# Substitutions in a minibinder against Syd

The target is protein Syd from Alteromonadaceae.

Target sequence: MLNPLVENLDSFINAYIDLAGDDKRQLVTEFDADWLSPCLLFSEIQLTDVTTGEQMAWRPQLQPVSSHLGDLAKALEIDIHPQLETLFCRYYSHDLPATTERGDLDILQAWNQDDFERLQKNLISHVLMKRRLKQPETLFFATTDQDDFIISIDVASGNVMLEQVGKVPEEVLASDLDTFIKSLRPRNVVVTF

Starting binder: MKFKLNKKNIIEDHFNFFESLLDEIMEELGLTEEEVDEFLQTDEFQEIFQEVKKEFVKLIKSR

All structures and binding effects described here were computed, not measured.

## Candidate 1: F18E/K53Q

Binder F18 lay against target M129, R132 and L133, while binder K53 formed a salt bridge with target D148. Computed against the starting baseline, the pair was negative for binding.

E18 shifted toward target S125 and L128, keeping M129 but leaving R132 and L133. Q53 touched V165 and had no salt bridge. Putting a carboxylate on a largely hydrophobic patch and removing a charge pair could both have hurt.

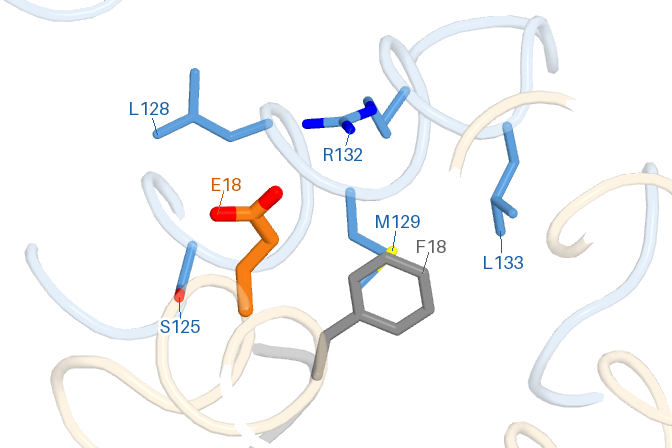
F18E near target S125, L128, M129, R132 and L133, with the old side chain gray, the new one orange and target residues blue. Here and below, any dashes link polar atoms that lie close in one sampled model; the text goes by what most predictions agree on, which may be fewer bonds.

## Candidate 2: L59I

Binder L59, in helix 3, had no lasting contact with the target. With L59I, the binder was predicted to hold the target about as firmly, and the baseline stayed.

I59 made no steady contact either, as might be expected of a conservative swap off the interface. The salt bridge from binder E19 to target R132 dropped out without evident cost.

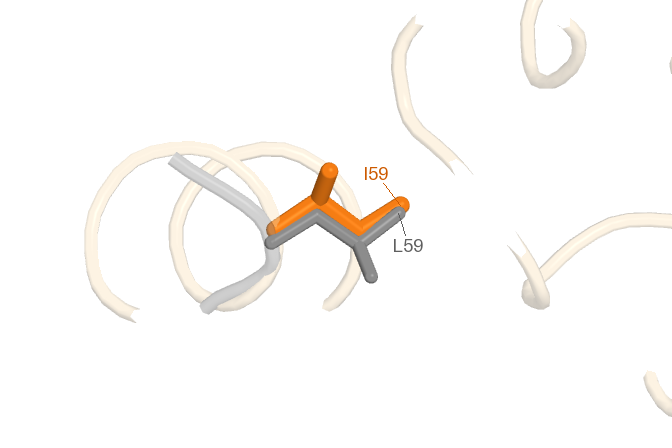
L59I, with no target residue close enough to draw.

## Candidate 3: E19A

Binder E19 paired with target R132 from helix 1. Introduced into the binder, E19A gave a severely compromised predicted affinity.

The complex could not be modelled reliably. Losing an acid beside R132 is the obvious suspect, but candidate 2 managed without that bridge, so the single contact does not fully explain the drop.

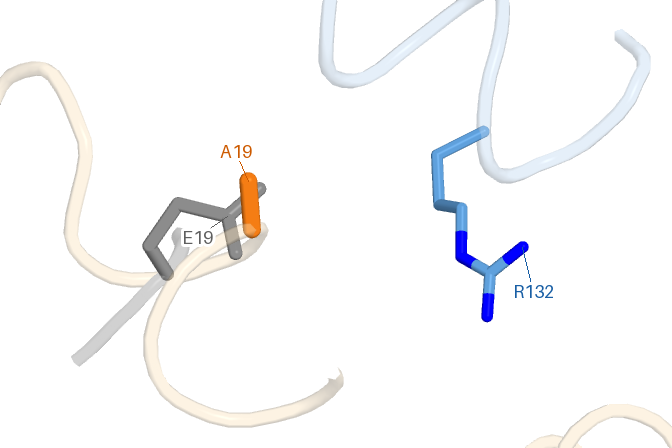
E19A beside target R132.

## Candidate 4: F15W/E33N

Binder F15 rested on target K121 and S125, and binder E33 bridged to R132 from helix 2. Against the baseline, this pair computed as strongly negative for binding.

No dependable placement emerged. The larger indole may have crowded the target helix, or neutral asparagine may have weakened the acidic surroundings of R132.

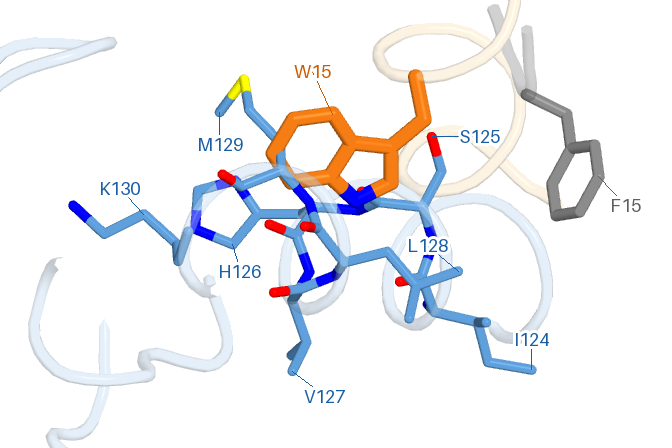
F15W, overlaid on the earlier design's pose, by target residues I124 through K130.

## Candidate 5: F49G/F56L

Binder F49 and F56, both in helix 3, shared target M129 and V165, with F49 also reaching G166. With F49G/F56L, the modelled binder held the target far less firmly.

Its position became uncertain. Both substitutions removed aromatic surface from a hydrophobic patch, and glycine may also have loosened the helix.

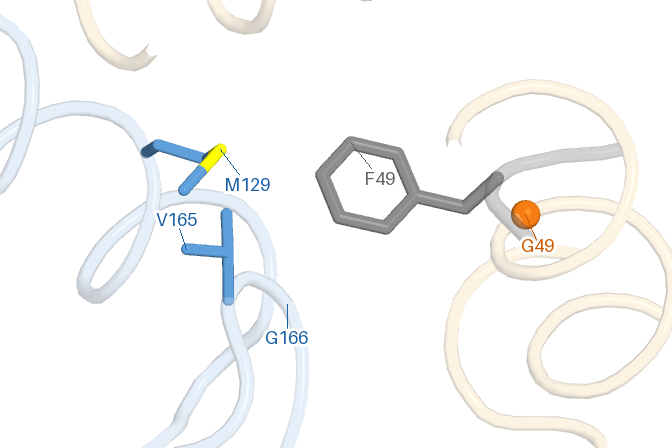
F49G with target M129, V165 and G166.

## Candidate 6: V36Q/F45I

Binder V36 only grazed target R132, whereas binder F45 leaned on L133. Together, these substitutions left the predicted affinity badly compromised.

There was no trustworthy binding geometry. Isoleucine may not reach L133 as phenylalanine did, though polar Q36 could also have disturbed helix 2.

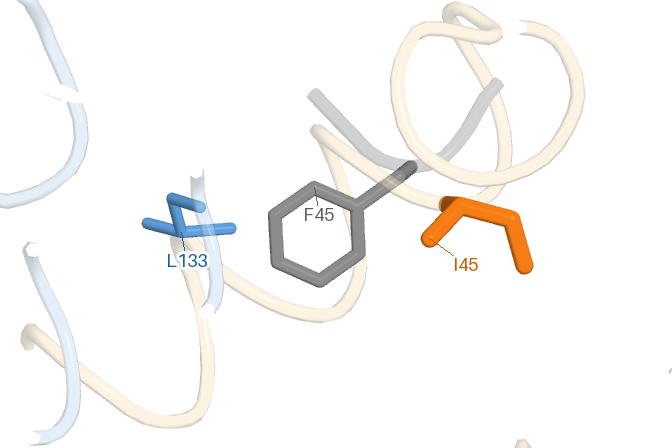
F45I next to target L133.

## Candidate 7: L40M/F45I

Binder L40 contacted target R132 and L133, the latter shared with binder F45. The computed result relative to the baseline was strongly negative for binding.

Again the binder could not be placed reliably. Both substitutions were hydrophobic, suggesting that shape matters around L133. F45I was common to candidates 6 and 7 but was never tested alone.

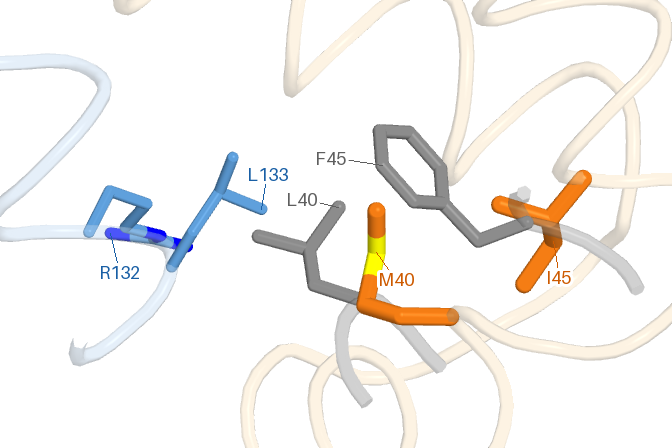
L40M/F45I around target R132 and L133.

## Candidate 8: D37A/K53M

Binder D37 formed a salt bridge with target R132, as binder K53 did with D148. With D37A/K53M, the binder was expected to hold the target much less firmly.

The prediction settled on no clear arrangement. Each substitution erased a complementary charge, so either could have been responsible.

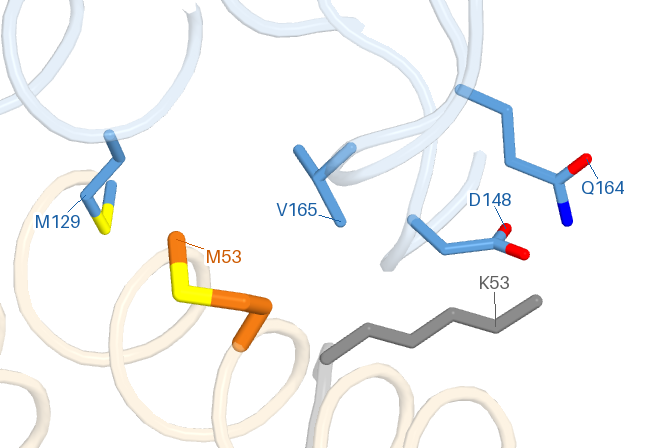
K53M among target M129, D148, Q164 and V165.

## Candidate 9: E12S/K54P

Binder E12 sat in a loop without steady target contact, and binder K54 in helix 3 bridged to target D147. Introducing both substitutions improved the predicted affinity, and this became the baseline.

S12 stayed off the target, while P54 touched D147 without a charge pair. Binder H14 gained a hydrogen bond to target S125. Binder K53 traded its D148 bridge for a hydrogen bond to the V165 backbone, ending up near the like-charged K167. Proline usually strains a helix, and here it may have shifted helix 3 usefully, but its effect cannot be separated from that of E12S.

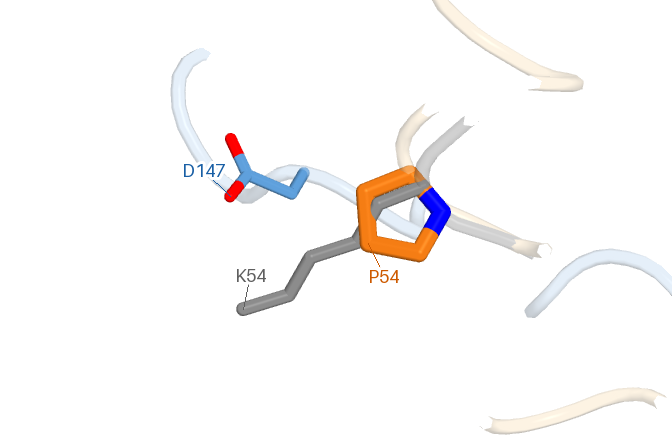
K54P beside target D147.

## Candidate 10: L22K/P54K

Binder L22 lay along target R132, and binder P54 touched D147. Computed against the new baseline, the pair was strongly negative for binding.

No credible complex resulted. The starting design had bound in the model with K54, so suspicion falls more on K22, which would put a positive charge against R132. Neither substitution was isolated, however.

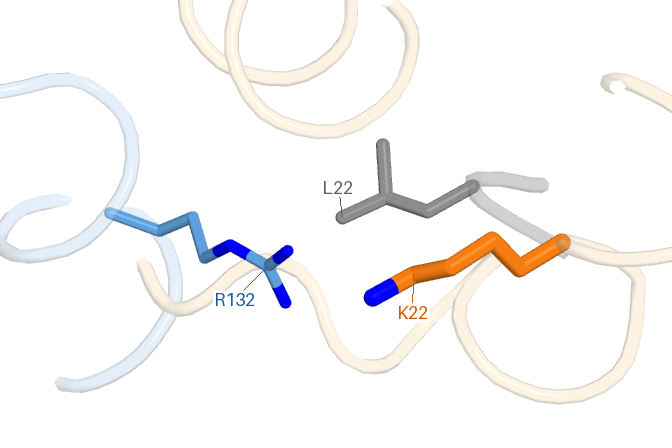
L22K, overlaid on the earlier design's pose, beside target R132.

## Candidate 11: F49M

In this baseline, binder F49 covered target V165 and G166. With F49M, the binder held the target less firmly in the prediction.

M49 kept V165 but lost G166. Binder H14 also lost its S125 hydrogen bond, although K53 regained its D148 bridge. A flat ring probably covers the exposed backbone at glycine better than a flexible chain does.

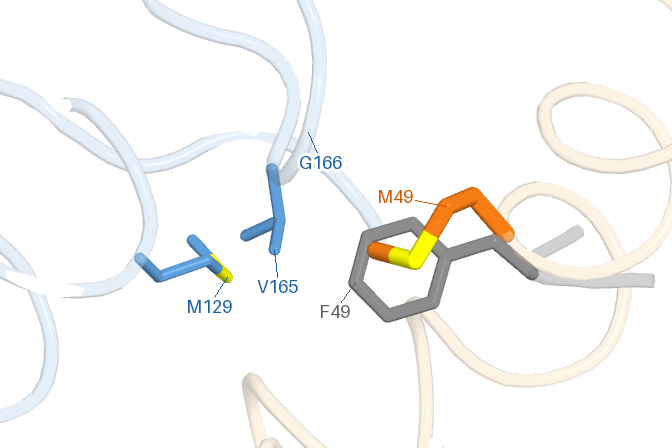
F49M with target M129, V165 and G166.

## Candidate 12: K53R

Binder K53 touched target D148 and hydrogen-bonded to the V165 backbone, close to K167. Introduced alone, K53R improved the predicted affinity and was carried forward.

R53 kept that hydrogen bond and lay across D148, Q164, V165 and K167. Binder I60 picked up target I150, while H14 gave up its S125 hydrogen bond. No salt bridge appeared at R53, so the gain likely came from the broad guanidinium group covering more surface while still donating to the backbone.

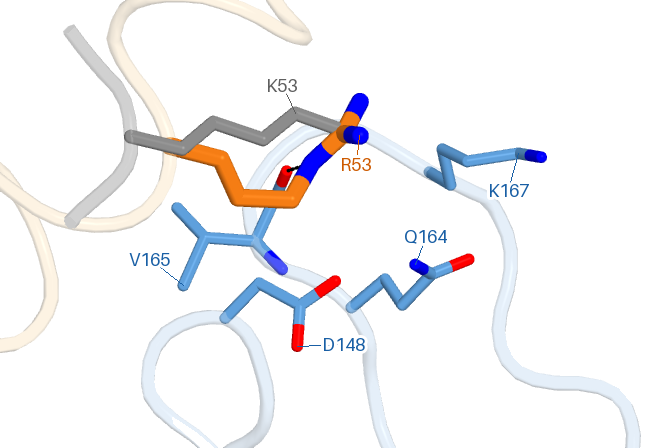
K53R among target D148, Q164, V165 and K167.

## Candidate 13: F49I/R53D

Binder F49 now contacted target M129, V165 and G166, next to the stretch covered by binder R53. Relative to the baseline, this pair computed as strongly negative for binding.

The binding mode was left unresolved. Isoleucine lacked the ring, while short aspartate could not donate to the V165 backbone and may have repelled D148.

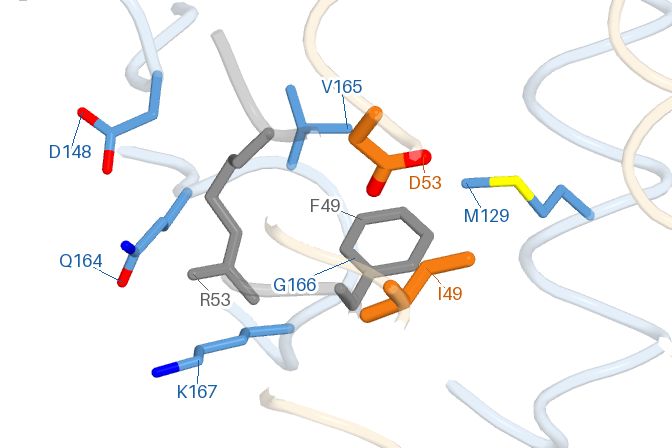
F49I/R53D near target M129, D148 and Q164 through K167.

## Candidate 14: P54L/F56E

Binder P54 touched target D147, and binder F56 sat on M129 and V165. With P54L/F56E, the modelled hold on the target was far weaker.

L54 still met D147, but E56 lost M129 and kept only V165. A charge on this hydrophobic patch is the likelier cause, though removing the proline may have contributed.

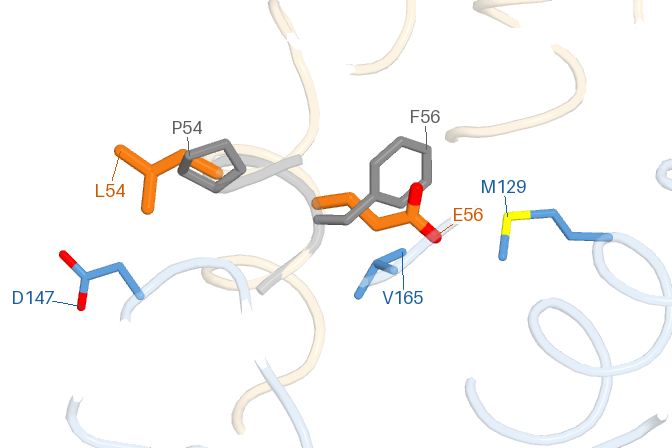
P54L/F56E with target M129, D147 and V165.

## Candidate 15: N9K/Q46E

Binder N9 was a loop residue with no persistent target contact, and binder Q46 hydrogen-bonded to the backbone of target G166. Introduced together, N9K/Q46E gave an improved predicted affinity and became the baseline.

K9 remained off the target. E46 gave up the hydrogen bond and lay against K167, and binder H14 recovered its contacts with N122, S125 and F140. An acid near lysine is plausibly favorable, but no salt bridge was seen, and N9K may have helped indirectly.

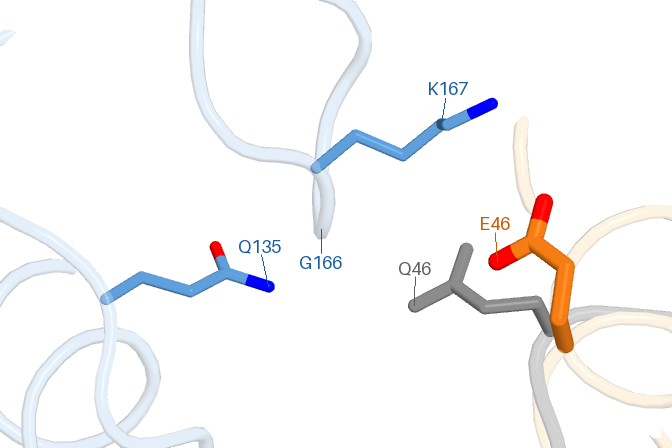
Q46E near target Q135, G166 and K167.

## The resulting design

The best design was candidate 15, carrying N9K/E12S/Q46E/K53R/K54P. It was predicted to bind far better than the start, with a confidently modelled interface.

Final binder: MKFKLNKKKIISDHFNFFESLLDEIMEELGLTEEEVDEFLQTDEFEEIFQEVRPEFVKLIKSR

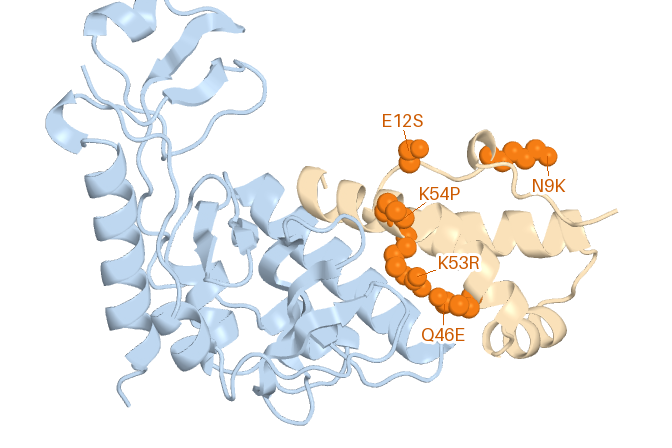
The whole final complex, with the target pale blue, the binder pale orange and side chains that differ from the start as orange spheres.

## What Syd wants from a binder

The predictions favor aromatic coverage of target M129, L133, V165 and G166, supplied by binder F18, F45, F49 and F56, with L40 alongside. Only F49 was tested alone, but every candidate replacing one of these rings fared worse. Around target R132, they favor acids at binder 19, 33 and 37 and leucine at 22, with the most direct evidence for E19.

Near target D148 and V165, arginine was the preferred residue at binder 53. P54 and E46 belong to the favored design, though each arrived with a loop substitution that may share the credit. Binder H14, F15, V57, I60 and R63 extend the modelled interface, while position 59 tolerated isoleucine.

The predictions argue against shrinking or charging the aromatic positions, removing acids around target R132, placing lysine against it, or putting an acid at binder 53.